Reading a nanobody interface, swap by swap

The target is the UPF0102 protein PTD2_07269 from Alteromonadales, possibly just one domain of it, and the binder is a nanobody of 116 residues.

Target sequence: MNWFSTVFQNSRDKGQYYEQLAQKYLISQGLTPVTCNFWCKLGEIDLIMQDKKTWVFIEVKYRKSQRYGGANVAFTTQKQQRLRRAIEHYIQLNQLQNSPLRVDFIAINGQNPYQFNWFKNVL

Starting nanobody: EVKLVESGGGLVQPGGSLRLSCAASGSNSNLSIMGWYRQTPGKQRDLVADISASGLILYGDSVKGRFTISRDNTKNTVYLQMNSLKPEDTAVYYCYGLTVLGPEYWGQGTQVTVSS

In silico complex, binder last:
């Protein structure tokens, strides 16, 4: 079961796989995709989606196990700071200053089957 | 150039309250994030709280539940309501701000002292 990790060329490729996995799950839950992975000097947004008119900025994290809190613990204060800076940049670039928005966190745990824990409005 | 002007610091007894404010002025004073850091002598500045133009808030762990940050985008002003103050909250509190991709701007700092 380790060939999953050996197929990926670097940690960016592995992260993009889990971001796509989360996106598929969230589409099945009714969200509309906008883009995967927005990157700027200040930080990164893993997923950008819409829930009707609301722009949803989503942090994605994967853990094989729940040891030490698993993926549910990974949304640190420092990561939240970087995410907020990237979101404000995205808003300015796309002129979304008057659009409703929220920030969600989605944890992916385990492997075949994957478990998804979706935490809405975490900021 | 952006200029940040703090006010509201002072001496207060433990359990007391203070309200800090910081007004941004100057060219391009639309800051994407505004907030407060604090510093005790010999230590690095620690985040107290900040708030984005869109209303996303982050608190430092030591102040959650006691401090409340708010922002008036029409006045380019950020406010910090500090309740249930403790001696360990004694520090110089610095207003800071960021444009979207630009440098950080810092105020001169205001002293908050919590002592009997």
């Amino acid at each position: 079961m380790n060939w999953f990790s050996t197929v990926f060329q670097n940690s960016r490729d592995k992260g993009q796989y889990y971001e796509q996995l989360a996106q598929k799950y969230l589409i099945s839950q009714g969200l509309t995709p906008v883009t995967c992975n927005f990157w700027c000097k200040l930080g990164e947004i893993d997923l950008i989606m819409q829930d009707k008119k609301t722009w949803v900025f989503i942090e994605v994290k994967y853990r094989k196990s729940q040891r030490y809190g698993g993926a549910n613990v990974a949304f640190t204060t420092q990561k939240q700071q970087r995410l907020r800076r990237a979101i404000e940049h995205y808003i300015q670039l796309n002129q979304l200053q008057n659009s409703p928005l929220r920030v969600d966190f989605i944890a992916i745990n385990g492997q075949n089957p994957y478990q998804f824990n979706w935490f809405k409005n975490v900021l | 150039e952006v200029k940040l002007v703090e006010s509201g610091g002072g001496l207060v007894q433990p359990g007391g309250s203070l309200r800090l404010s910081c007004a941004a002025s100057g060219s391009n004073s639309n800051l994407s994030i505004m907030g407060w850091y604090r510093q005790t002598p010999g230590k690095q500045r620690d985040l107290v709280a900040d708030i984005s133009a869109s209303g996303l808030i982050l608190y430092g762990d030591s102040v959650k539940g006691r401090f409340t940050i708010s922002r008036d985008n029409t006045k380019n002003t950020v406010y910090l309501q500090m309740n249930s103050l403790k001696p360990e909250d004694t520090a110089v509190y610095y207003c800071y701000g960021l444009t979207v991709l630009g440098p950080e701007y810092w105020g001169q700092g205001t002293q908050v002292t919590v002592s009997s």

Numbering runs sequentially along each chain and follows no antibody scheme. All structures and binding changes here are computational predictions, unconfirmed by measurement.

The starting nanobody sits mainly against a helical stretch of the target. In CDR1, S32 rests against target E88 and I33 against target R85. In CDR2, D50 forms a salt bridge with target R84, while S52 and S54 hydrogen bond to target E88. Binder L56 makes a backbone hydrogen bond to R84 and nestles among target R84, I87, L101 and V103, and binder L58 lies across target T77 and Q81. In CDR3, L98 meets target R85, V100 meets target H89 and Q92, and the binder's own L101 meets target L42 and H89.

Every swap is made in the nanobody and compared with the baseline, the best design so far.

1. With I57L/L58E, predicted affinity decreases. In the baseline, I57 only grazes target R84, while L58 covers target T77 and Q81. The variant cannot be placed with confidence, so there are no new contacts to read. Trading leucine for a charged group may spoil the packing, but the two swaps cannot be judged separately.

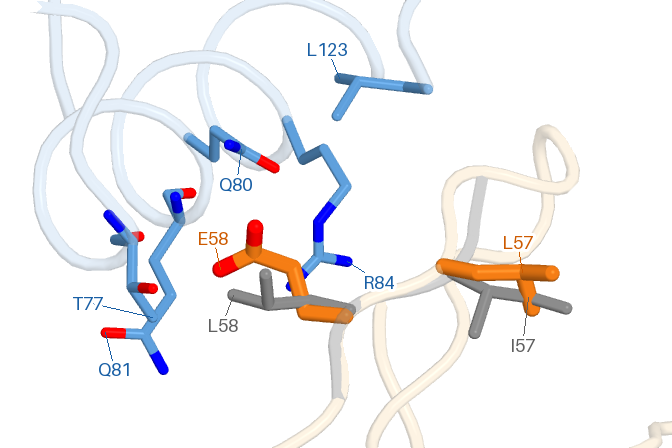
I57L/L58E overlaid on the baseline pose, with old side chains gray, new ones orange, and target residues including T77, Q81 and R84 blue. These views use one predicted model apiece and draw its polar contacts as dashes; the discussion ignores those that don't recur across predictions.

2. S54T is expected to reduce affinity. S54 hydrogen bonds to target E88 through both backbone and side chain. Threonine keeps the hydroxyl, yet no reliable binding mode emerges. Its extra methyl group may crowd the site or bend this part of CDR2.

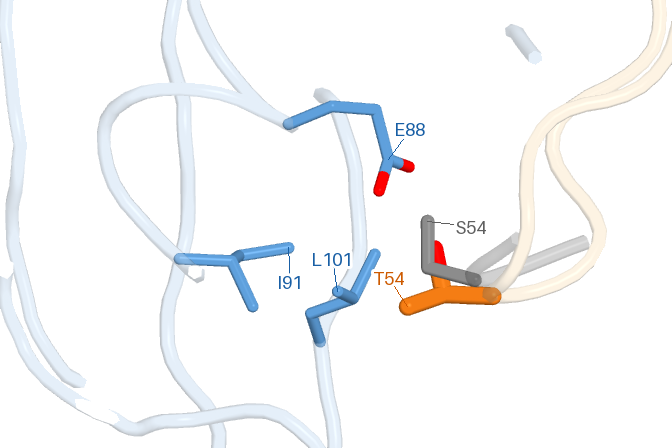
S54T overlaid on the baseline pose, near target E88, I91 and L101.

3. The modelled interface deteriorates with A53D/S54L, and the nanobody's position becomes uncertain. A53 sits at the edge of target E88, so aspartate would bring like charges together. Leucine at 54 also removes a hydroxyl that bonds to E88. Either could account for the loss.

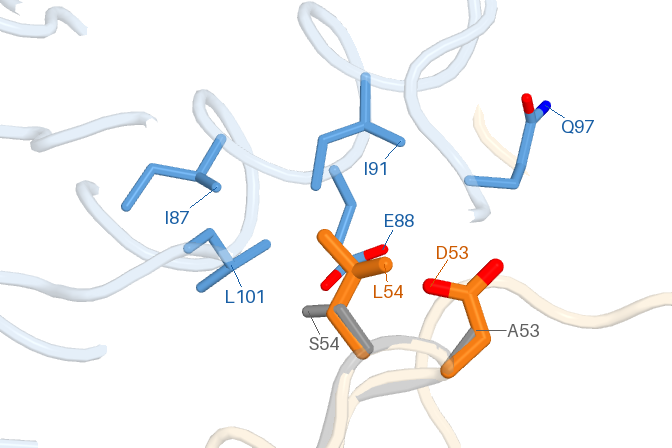
A53D/S54L overlaid on the baseline pose, beside target I87, E88 and I91.

4. S54N/L58G/L98E lowers predicted affinity. These swaps alter a hydrogen bond partner of target E88, strip the side chain covering target T77 and Q81, and replace the leucine against target R85. Glutamate could in principle pair with R85, but the complex is too uncertain to show this or to assign blame.

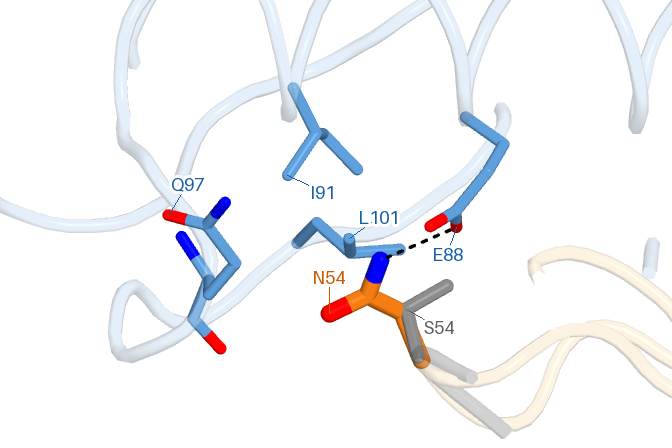
S54N with target E88, I91, Q97 and L101.

5. For S54L/L56R/L58H, predicted affinity falls, and no dependable pose is found. The S54 hydroxyl that bonds to target E88 is gone, as is the leucine over target T77 and Q81. Arginine at 56 would also push a positive charge into a largely hydrophobic patch beside target R84, plausibly a poor match.

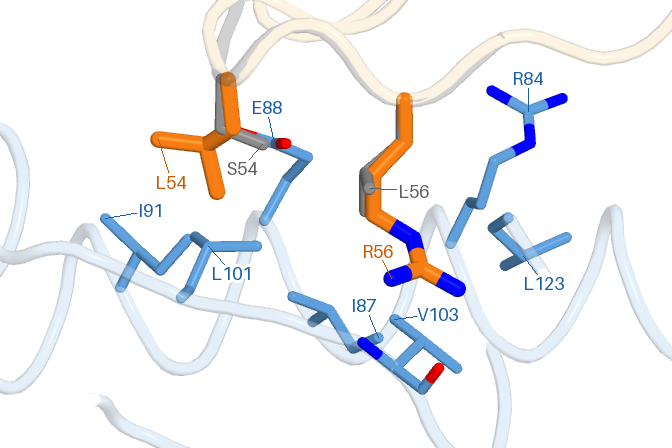
The S54L and L56R swaps overlaid on the baseline pose, among target R84, I87, E88 and L101.

6. S52E/I57V is expected to reduce affinity. S52 both touches and hydrogen bonds to target E88, whereas I57 merely brushes target R84. The variant's placement is unresolved. Repulsion between the new glutamate and E88 is a natural suspect, though the valine may contribute.

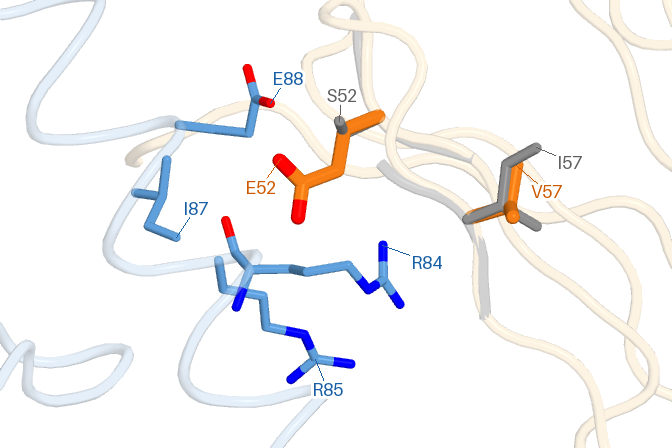
S52E/I57V overlaid on the baseline pose, near target R84, R85 and E88.

7. Under L56I, the modelled interface deteriorates. Leucine here fits among target R84, I87, L101 and V103, while its isomer gives no trustworthy complex. Isoleucine is similarly hydrophobic but branches closer to the backbone, which suggests that this site reads shape as well as greasiness.

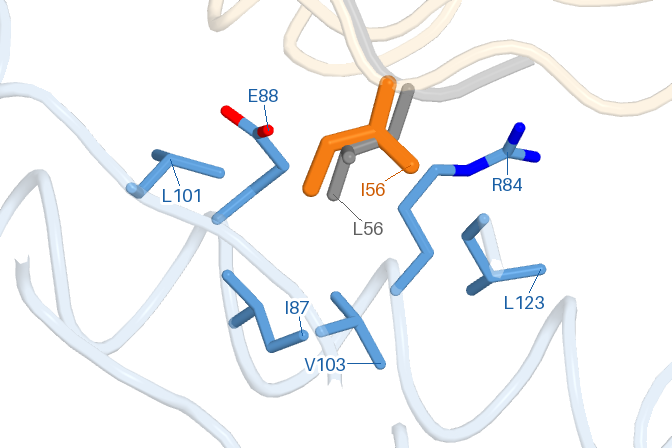
L56I with target R84, I87, L101 and V103.

8. Predicted affinity decreases with S52R/L56E. On paper, arginine at 52 could pair with target E88, and glutamate at 56 with target R84. Yet the model settles on no clear arrangement. The nearby charges may not repay the loss of a compact hydrogen bond donor and a well-fitted leucine.

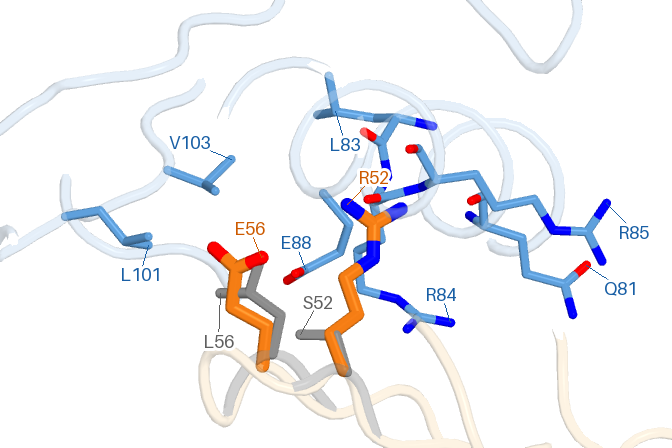
S52R/L56E overlaid on the baseline pose, around target R84, R85 and E88.

9. L58N alone is expected to reduce affinity. L58 lies over target T77 and Q81, and with asparagine the docking becomes doubtful. Both neighbors are polar, but their side chains also contain carbon that leucine can cover. This coverage may be worth more than a possible hydrogen bond.

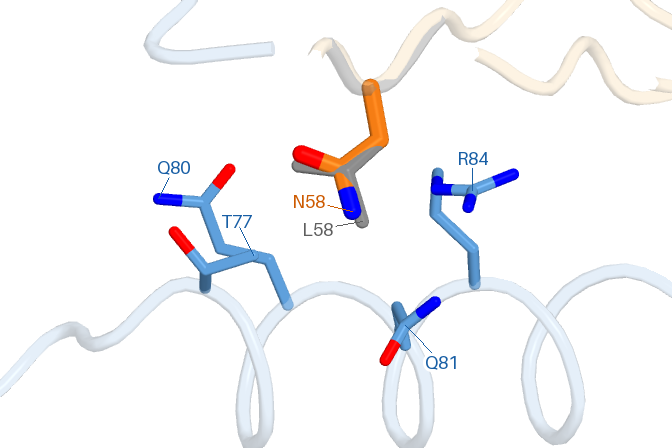
L58N overlaid on the baseline pose, beside target T77, Q80, Q81 and R84.

10. D50S/L101N makes the modelled interface deteriorate. Serine cannot keep the salt bridge from D50 to target R84, and asparagine replaces the leucine resting on target L42 and H89. Without a credible pose, the cost cannot be divided between them.

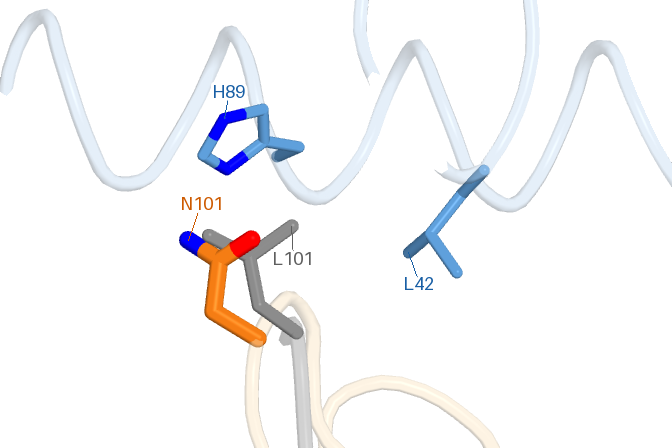
L101N overlaid on the baseline pose, next to target L42 and H89.

11. With V100L, predicted affinity increases. Valine touches target H89 and Q92; leucine keeps both and also reaches target L42 and E88, so its extra length probably fills spare room. Elsewhere, binder I33 and S52 gain contact with target R84, while binder S32, L58 and L101 ease away from target E88, T77 and H89, respectively. This design becomes the baseline.

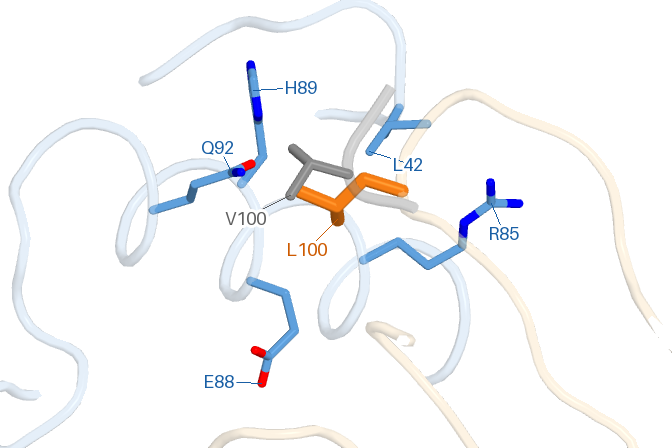
V100L with target L42, E88, H89 and Q92.

12. S32A/I33F is expected to enhance affinity. S32 by now only skims target E88, and alanine makes no lasting contact. Phenylalanine at 33 keeps isoleucine's contacts with target R84 and R85 and adds E88, although binder S52 loses touch with R84. A broad ring suits the long stems of these charged side chains and is the likelier source of the gain, but it is not tested alone. Both swaps join the baseline.

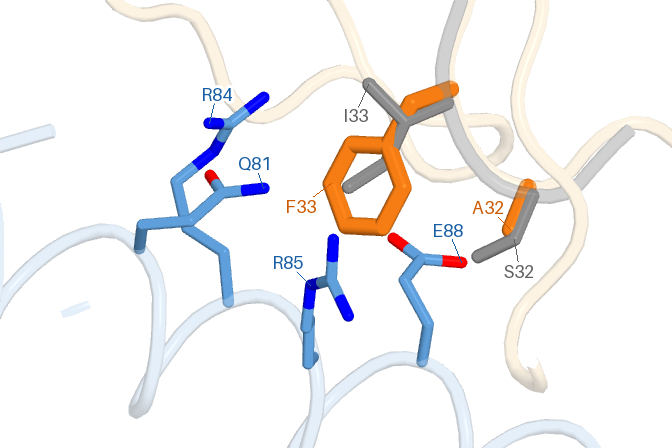
S32A/I33F with target Q81, R84, R85 and E88.

13. With A53S/L101S, predicted affinity decreases. S53 turns a glancing contact with target E88 into a hydrogen bond, and S101 exchanges packing against target L42 for a backbone hydrogen bond to target K41. Binder Y37 and Y96 gain hydrogen bonds to target Q81 and R85, respectively, and binder L98 packs against R85. However, binder S54 loses its backbone bond to E88, and L56 its packing with target R84 and V103. These losses may outweigh the new bonds, and the baseline stands.

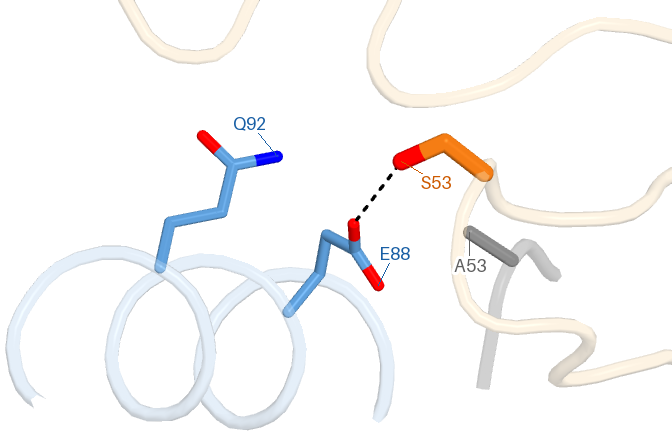
A53S with target E88 and Q92.

14. The modelled interface deteriorates sharply with S54G/L56E/L101G, and the nanobody adopts a different pose. G54 no longer holds target E88. E56 leaves the hydrophobic patch for a salt bridge with target R85, and G101 trades contact with target L42 for a backbone hydrogen bond to target H89. The new bonds apparently cannot replace what held the original arrangement.

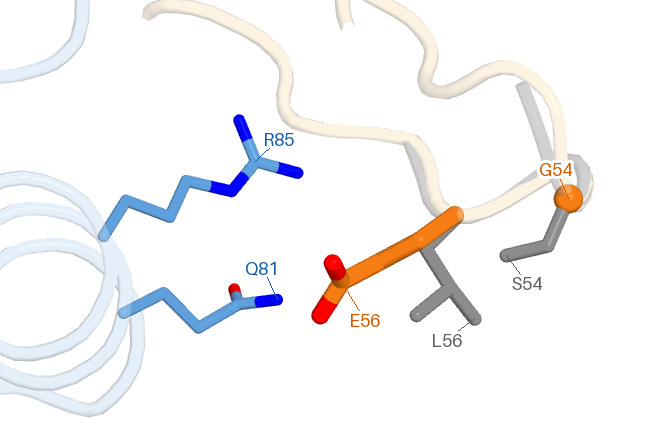
The S54G and L56E swaps near target Q81 and R85, with the old binder laid onto the new pose.

15. F33V/I51N is expected to reduce affinity greatly, and it leaves no convincing pose. Valine is too small to cover target R84, R85 and E88 as the ring does. I51 has only marginal contact with R84, but this position usually faces a nanobody's core, so asparagine might disturb the loop's support.

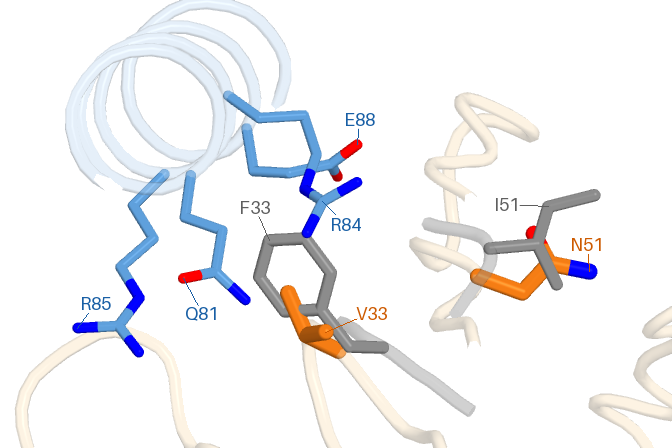
F33V/I51N with target Q81, R84, R85 and E88.

16. Predicted affinity drops steeply for D50S/S52N/L100W. The swaps remove the charge paired with target R84, alter a donor to target E88, and put a bulky ring where leucine meets target L42, E88 and H89. Any of these could be responsible, and the predicted complex is too unreliable to say which.

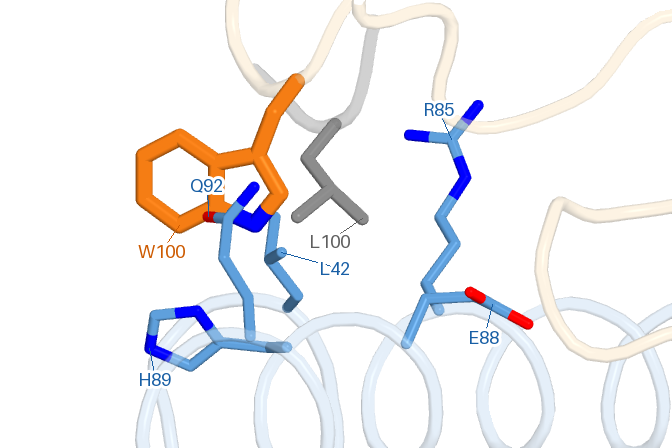
L100W overlaid on the baseline pose, among target L42, E88, H89 and Q92.

17. With A53S/L101S/P103D, the modelled interface improves. S53 hydrogen bonds to target E88 and Q92, where alanine hardly made contact, and S101 again gives up target L42 for a backbone bond to target K41. Binder Y37 bonds to target Q81, S54 meets target I91, and L56 meets E88, while L56 loses target V103 and L100 loses L42. Only P103D separates this from design 13, so it tips the balance in this background. Neither proline nor aspartate there touches the target steadily, so direct contacts do not explain why; a change in CDR3 shape is one possibility. All three swaps are carried forward.

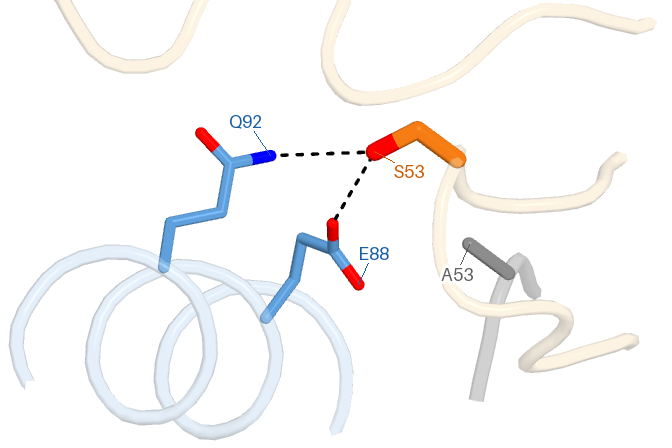
A53S with target E88 and Q92.

18. S52R on its own causes a large decrease in predicted affinity. Serine lies against target E88 and hydrogen bonds to it, but with arginine no secure placement is found. Since glutamate and asparagine here also appear only in poorer designs, limited space is a more consistent explanation than charge.

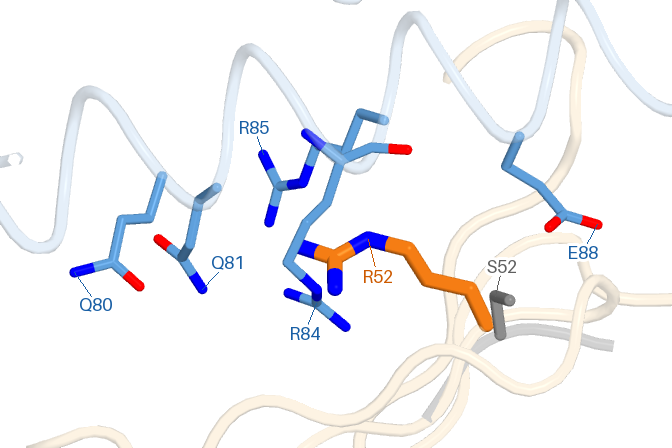
S52R overlaid on the baseline pose, near target Q81, R84, R85 and E88.

The best design overall is design 17, which carries S32A/I33F/A53S/V100L/L101S/P103D. Its predicted affinity is far higher than that of the start, although its modelled interface is only moderately confident.

Final nanobody: EVKLVESGGGLVQPGGSLRLSCAASGSNSNLAFMGWYRQTPGKQRDLVADISSSGLILYGDSVKGRFTISRDNTKNTVYLQMNSLKPEDTAVYYCYGLTLSGDEYWGQGTQVTVSS

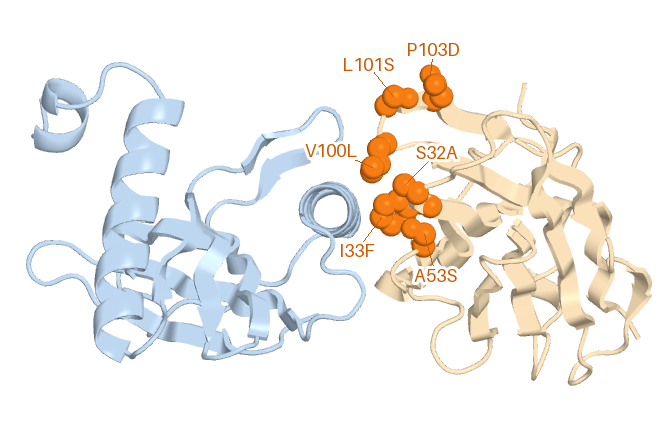
The whole final complex, with the target pale blue, the binder pale orange, and side chains that differ from the start as orange spheres.

The predictions favor a binder centered on target R84 and E88. Small hydroxyl side chains at binder positions 52 and 54 suit E88, and aspartate at 50 supplies the salt bridge to R84. Serine at 53 adds bonds to target E88 and Q92, but it and serine at 101 are favored only in the design that also has P103D. Framework Y37 contributes a hydrogen bond to target Q81.

Around this polar center, the models prefer well-shaped hydrophobic cover. That means a ring at binder position 33 across target R84, R85 and E88, and leucines at 56 beside target I87, at 58 over target Q80, Q81 and R84, and at 100 against target H89 and Q92. Binder L98 completes the cover at target L42 and R85.

The predictions argue against larger side chains at 52 or 54, even the conservative threonine at 54, and against isoleucine at 56 or a polar replacement at 58. Charges at 56, an acid at 53 and loss of the acid at 50 also look unpromising, though these are seen only alongside other swaps.